Mutations in a nanobody modelled against quinol monooxygenase YgiN

The target was the quinol monooxygenase YgiN from Bacteroidota, with the sequence: MKSLKIILIATLMLYNINAMAQKKIEGTLAAITEITPKEGYEKDILNAVKTIQAEASKEPGCLLFSLSTKKDAHNTVVLFEIFKDEAALVSHKEQQHTKDFGKQLQGKCQDNKVTFLNTVSTLHK

The starting nanobody, numbered sequentially rather than by an antibody scheme, was: QVQLQESGGGLVQAGGSLRLSCAASGSTDSIVFTGWYRQAPGKLRELVAAILPTGSTYYADSVKGRFTISRDNAKNTVYLQMNSLKAEDTAVYYCNAWTNLGGRLGDYWGQGTQVTVSS

The predicted pose of the binder on its target:
């Protein structure tokens, strides 16, 4: 009786400790953005994306902003962004740095695609 | 390119209803945001309601429970159903579409439609 209660309590504490050791994002709005520069504009696009990444990361509702390129298409930039909710996405749209980003891309992209996602969970250390 | 055409504005008595329409044409597949803004005389333009391509919606606190945004994909048209209208809803209403493209698409606006709510 006492040994089973101690095992159950220890198991619950280990479970809670593991949950606390990982940071978890859930129930948010996410987006994958793929940008393929026109030939000759690769550096301009990468610089523009680095700039908006730095500025958007200051927004309280921007929880994560990851910048990558595709391994098999090195000029294609891939952004993975997590916003707290729809209000945070709207706030992001209204920022001057987001408007400036759109201008910087004008005429320089071969392709640009966004996919919206509902966050189930994102774990990080 | 995206072109936006608003319709459905007019004069209505307080407590009444109007339905605004925003017909989109052109490269509509690249739209990542569609919304309604309004601007009253002497005030800044404000976001009233928005719909994402996923169907998620946003409403300003001043219109929650009274306004409903919806989309008819077959017609490429976004609607704003405005119920229980108040004098403070009097404004020019603008349709907006935001694209995440650099070269061909961007931030697009209709010409606006007047909504006047009489007391």
């Amino acid at each position: 009786m006492k040994s089973l209660k101690i095992i159950l309590i220890a198991t619950l504490m280990l479970y809670n400790i593991n949950a606390m050791a990982q940071k978890k994002i859930e129930g948010t709005l996410a987006a994958i953005t793929e940008i393929t520069p026109k030939e000759g504009y690769e550096k301009d696009i990468l610089n523009a994306v680095k700039t908006i990444q730095a500025e958007a990361s200051k927004e309280p509702g921007c929880l994560l902003f990851s910048l990558s390129t595709k391994k098999d298409a090195h000029n294609t930039v891939v952004l993975f962004e997590i916003f707290k909710d729809e209000a945070a996405l709207v706030s992001h749209k209204e920022q001057q740095h987001t408007k400036d980003f759109g201008k910087q891309l004008q005429g320089k992209c071969q392709d640009n695609k966004v996919t919206f996602l509902n966050t189930v969970s994102t774990l990080h250390k | 390119q995206v072109q936006l055409q608003e319709s459905g504005g007019g004069l209505v008595q307080a407590g009444g209803s109007l339905r605004l329409s925003c017909a989109a044409s052109g490269s509509t597949d690249s739209i990542v945001f569609t919304g309604w803004y309004r601007q009253a005389p002497g005030k800044l333009r404000e976001l009233v309601a928005a719909i994402l391509p996923t169907g998620s919606t946003y409403y300003a606190d001043s219109v929650k429970g009274r306004f409903t945004i919806s989309r008819d994909n077959a017609k490429n048209t976004v609607y704003l159903q405005m119920n229980s209208l108040k004098a403070e809803d009097t404004a020019v209403y603008y349709c907006n579409a935001w694209t995440n493209l650099g070269g061909r698409l961007g931030d697009y606006w209709g010409q606006g439609t007047q909504v006047t709510v009489s007391s």

All structures and binding effects described here are model predictions, and experiments might show otherwise.

1. The first mutant combined L101P and D107Y in CDR3 of the nanobody. The starting design, which served as the current lead, had no reliable placement on the target, so neither original residue had known partners. Predicted binding was reduced. The mutant also lacked a dependable pose, leaving no contacts to explain the decline.

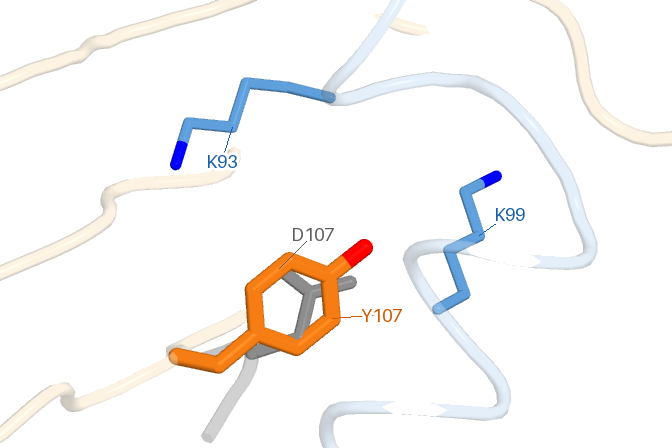
The nanobody's D107Y mutation is shown with target K93 and K99, with the old side chain in gray, the new one in orange and target residues in blue. Dashes in these pictures mark polar contacts in a single prediction; only those that persist from model to model count as bonds in the text.

2. F33A in CDR1 and W98F in CDR3 each reduced the size of an aromatic side chain that had no established contacts. By the model, this mutant was less likely to bind than the current lead. Its placement remained uncertain, and the effects of the two mutations could not be separated.

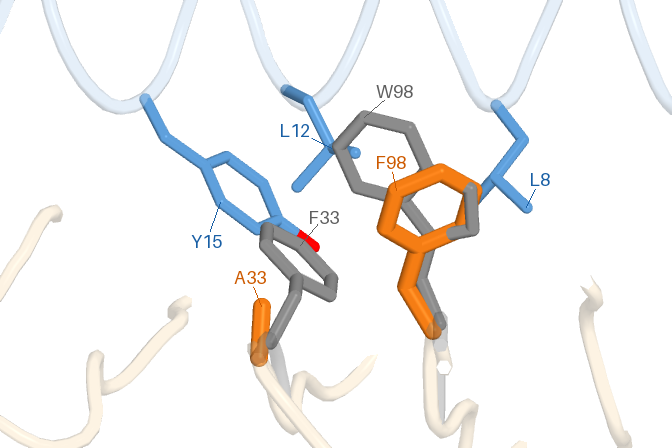
W98F and F33A are drawn with target L8, L12 and Y15, the old binder overlaid on the new pose.

3. V32L lengthened a hydrophobic side chain in CDR1, while D107I removed a negative charge from CDR3. Neither original residue could be assigned a partner. Predicted binding was weaker, and no trustworthy complex emerged to suggest why.

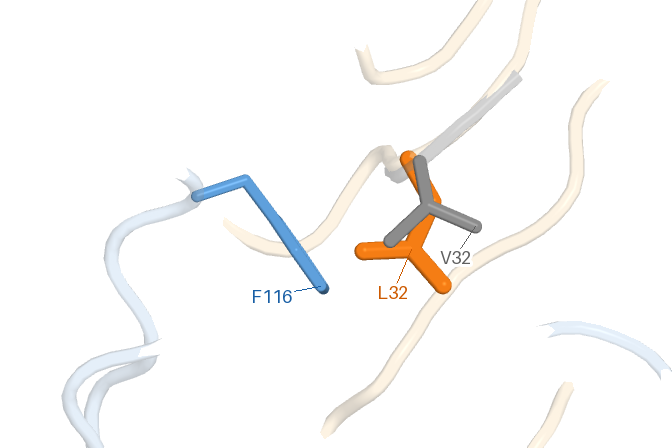
V32L is shown with target F116, the old binder superposed on the new pose.

4. F33D exchanged a CDR1 ring for an acid, and G103N added a side chain to a CDR3 glycine, again at positions without defined contacts. The pair reduced predicted binding. With the pose still unresolved, neither mutation could be singled out.

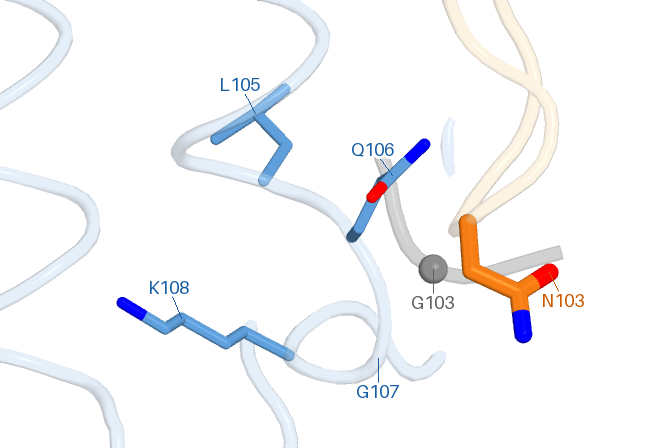
G103N is drawn with target L105, Q106, G107 and K108.

5. Y58T replaced a CDR2 tyrosine, whose partners were likewise unknown, with a small, branched threonine. Predicted binding improved greatly, and this mutant became the current lead. The nanobody now had a well-defined position, with its T58 lying against E86 and A87 on a target helix. A short side chain probably let CDR2 settle against this helix more closely than a tyrosine ring allowed.

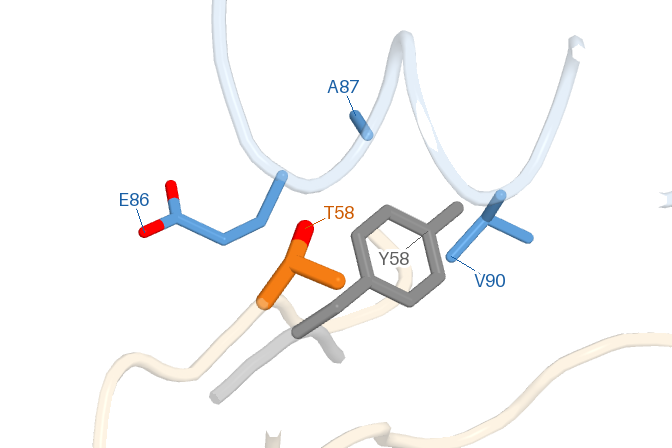
Y58T is shown with target E86, A87 and V90.

6. F33Y added a hydroxyl group to the CDR1 phenylalanine that rested on target V90 and K93 in the current lead. The model judged the mutant much less likely to bind. It could no longer be placed with confidence. The hydroxyl may have been hard to accommodate in this particular arrangement of the interface, although no contacts were available to confirm that.

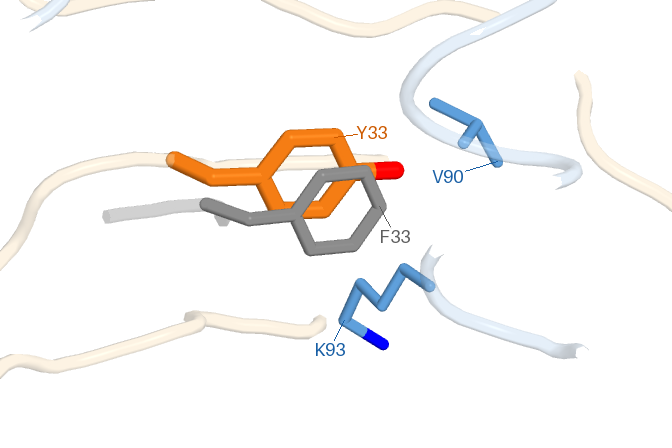
F33Y is drawn with target V90 and K93.

7. P53R and T58Y were made together in CDR2. The proline had touched target F116, and the threonine had lain against target E86 and A87. Predicted binding fell sharply, and the defined pose disappeared. Restoring the tyrosine undid the mutation that had established the pose, which could have been enough to cause the loss. Any separate cost of the arginine remained unknown.

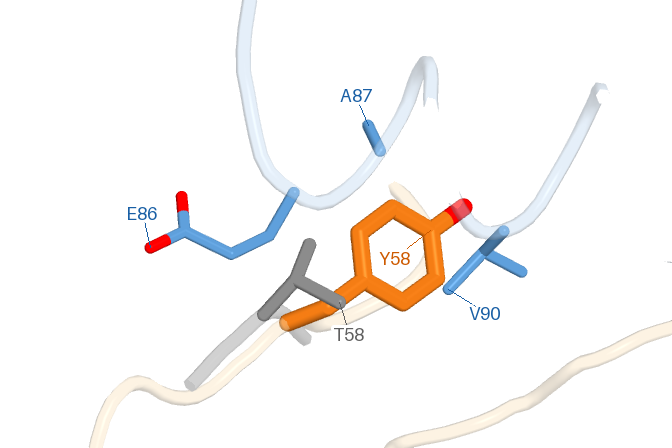
T58Y is shown with target E86, A87 and V90.

8. W98F was next made alone, at a CDR3 tryptophan that leaned on the target's K93 and T98. Predicted binding was far weaker than for the current lead. No reliable pose remained, which suggested that the smaller ring could not stand in for tryptophan while the rest of the interface stayed as it was.

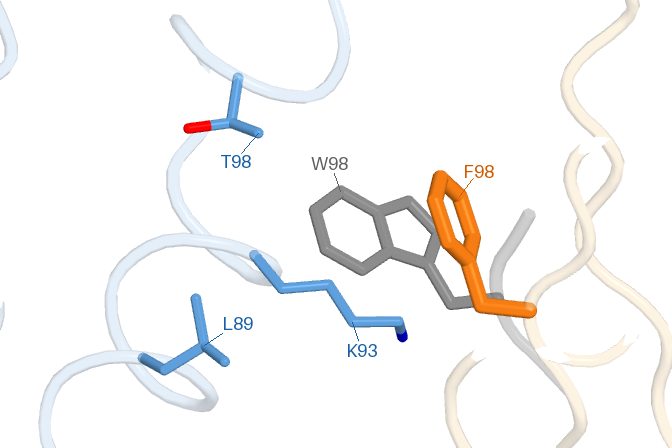
The nanobody's W98F mutation is drawn with target L89, K93 and T98.

9. L101H and D107Y altered two CDR3 residues. L101 had no persistent contact with the target, whereas D107 formed a salt bridge with target K93. This mutant was much less likely to bind, by the model, and its position became uncertain. Loss of the charge pair was the most plausible cause, since tyrosine cannot balance a lysine's positive charge, but the histidine might also have contributed.

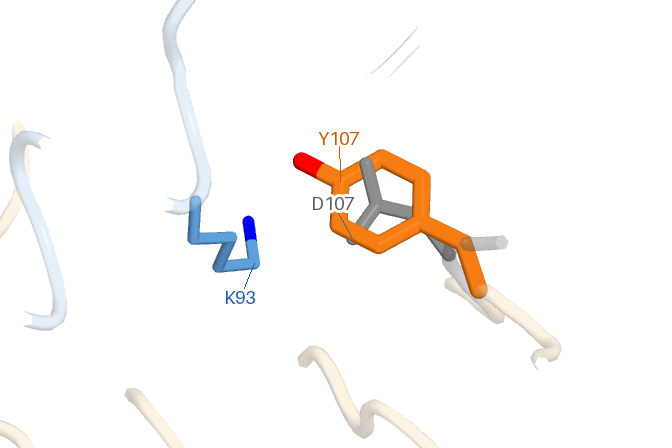
D107Y is shown with target K93, the mutant overlaid on the earlier design's pose.

10. L52F in CDR2 was combined with W98F in CDR3. The leucine had touched target L29, E86, L89 and F116, and the tryptophan had touched target K93 and T98. Predicted binding was far stronger, and the mutant became the current lead, carrying both mutations alongside Y58T. The nanobody shifted on the target, so that F52 lay across E86, L89 and V90 of the helix, while F98 met K93 and the strand residue F116. Elsewhere in the nanobody, A50 came to rest on target V90, T54 formed a hydrogen bond to target E86, and N100 formed one to the backbone of target V114. S56 and T58 no longer packed against that glutamate, though the serine was hydrogen-bonded to it. Because W98F alone had been harmful, L52F appeared to have made the difference, perhaps by favoring a pose that suited the smaller ring at position 98. L52F was not tried alone, so whether W98F added anything was unresolved.

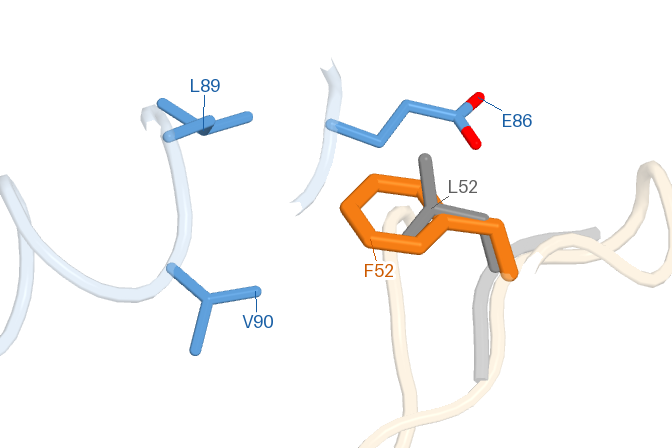
L52F is drawn with target E86, L89 and V90, the old binder superposed on the new pose.

11. T54K put a lysine in place of the CDR2 threonine that hydrogen-bonded to target E86. Predicted binding was essentially unchanged, and the current lead was kept. The lysine made no lasting contact, despite having a charge opposite to the glutamate's. The threonine's bond therefore seemed dispensable, possibly because the nanobody's S56 also offered E86 a partner.

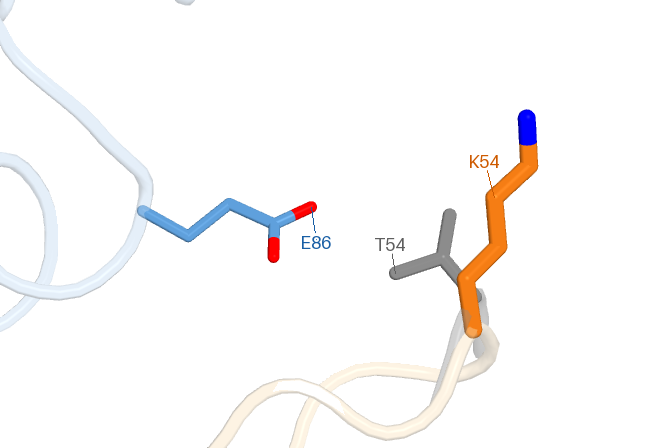
T54K is shown with target E86.

12. T58Y in CDR2 was paired with F98L in CDR3. In the current lead, T58 sat against target A87 and V90, and F98 against target K93 and F116. A large reduction in predicted binding followed. The tyrosine kept A87 but lost V90, the leucine kept K93 but lost F116, and the nanobody's A50 also parted from V90. Either mutation could have been responsible: the bulky tyrosine may have held CDR2 away from the helix, and leucine may have been too small to span helix and strand.

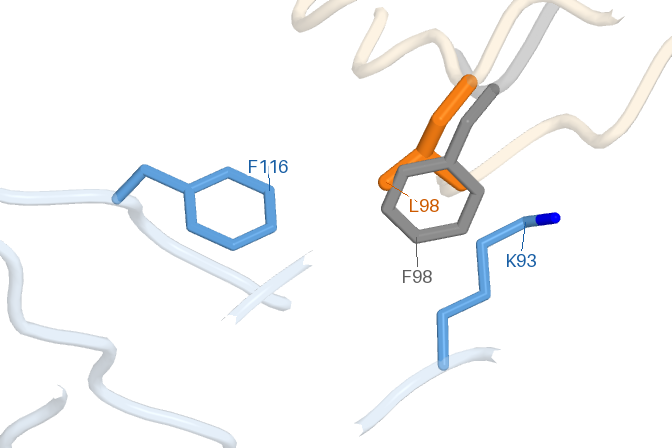
F98L is drawn with target K93 and F116.

13. F33Y and F98I changed the two nanobody rings that met target K93, of which F33 also touched target V90 and F98 also touched target F116. By the model, binding became much less likely. The mutant had no dependable pose. As with leucine, an aliphatic side chain at position 98 may have been a poor substitute for a flat ring, but the tyrosine's share in the result could not be determined from this pair.

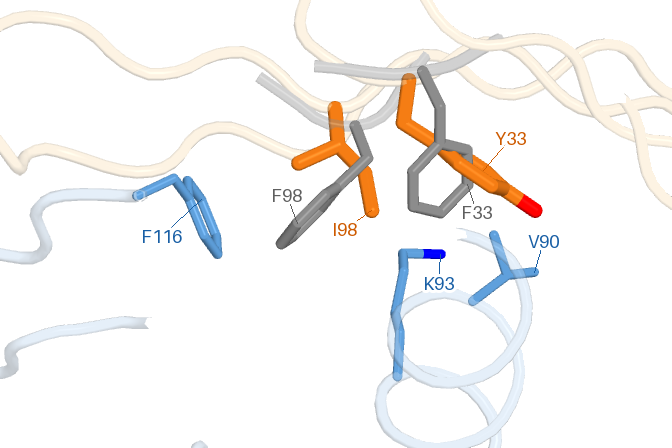
F33Y and F98I are shown with target V90, K93 and F116, the mutant overlaid on the earlier design's pose.

14. S56E in CDR2 and N100M in CDR3 replaced two small polar residues. S56 had hydrogen-bonded to target E86, while N100 had bonded to the backbone of target V114 and rested on target F116. Predicted binding weakened markedly, and the nanobody's placement was no longer clear. Both mutations offered plausible causes, since a glutamate would tend to repel E86 and methionine lacks the amide with which asparagine can bond to a backbone.

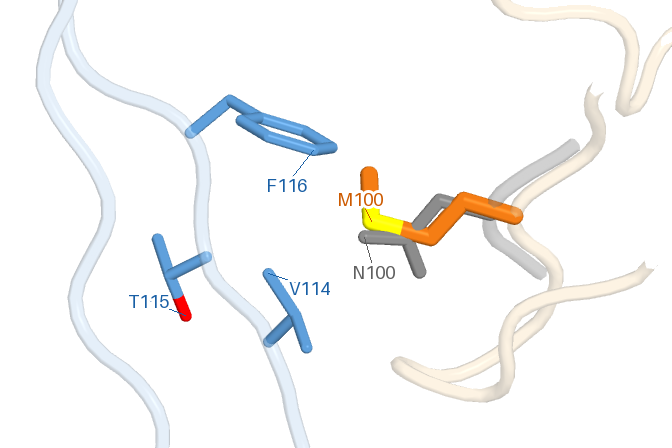
N100M is drawn with target V114, T115 and F116.

15. F33Y in CDR1 was combined with T57A in CDR2. F33 lay on target V90 and K93, whereas T57 had no consistent partner. Predicted binding improved, and the mutant became the current lead. Y33 kept the phenylalanine's contacts, A57 remained without any, and the framework residue L47 lost touch with target V90. These contacts did not explain the gain. Tyrosine had fared badly both before the pose shifted and in combination with F98I, so its effect seemed to depend on its surroundings, and neither mutation could be credited alone.

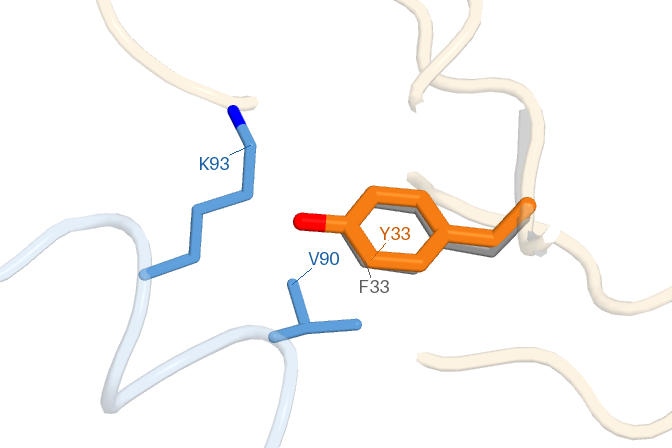
F33Y is shown with target V90 and K93.

This last lead was the best design overall, with a confidently modelled interface and far stronger predicted binding than the start. It carried F33Y, L52F, T57A, Y58T and W98F, giving the sequence: QVQLQESGGGLVQAGGSLRLSCAASGSTDSIVYTGWYRQAPGKLRELVAAIFPTGSATYADSVKGRFTISRDNAKNTVYLQMNSLKAEDTAVYYCNAFTNLGGRLGDYWGQGTQVTVSS

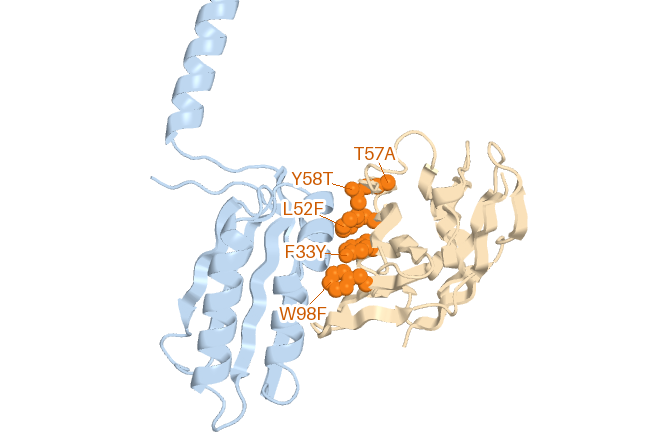
The whole final complex is shown with the target in pale blue, the nanobody in pale orange and the side chains that differ from the start as orange spheres.

Taken together, the predictions favored a binder that covered both the target's helical face from E86 to E94 and the strand bearing V114 and F116. Aromatic residues carried the center of the interface: nanobody F52 on target E86, L89 and V90, Y33 on target V90 and K93, and F98 between target K93 and F116. Near target A87 and V90, the model preferred a small side chain at nanobody position 58, with A50 close by.

Polar groups complemented this packing in the favored design. The nanobody's D107 paired with target K93, its S56 hydrogen-bonded to target E86, and its framework Y37 bonded to target E94, which L47 also touched. Along the strand, the nanobody's N100 and the backbone of its G103 bonded to the backbone of target V114, while its V32, N100 and L105 gathered around target F116. Position 54 appeared more tolerant.

The predictions argued most directly against tyrosine at nanobody position 58. They also disfavored aliphatic residues at 98, loss of the acid at 107, an acid at 56 and loss of the amide at 100, although each of these was seen only alongside another mutation. Exchanges between aromatic residues at 33 and 98 were favored only in particular combinations, so they were best judged together with the rest of the interface.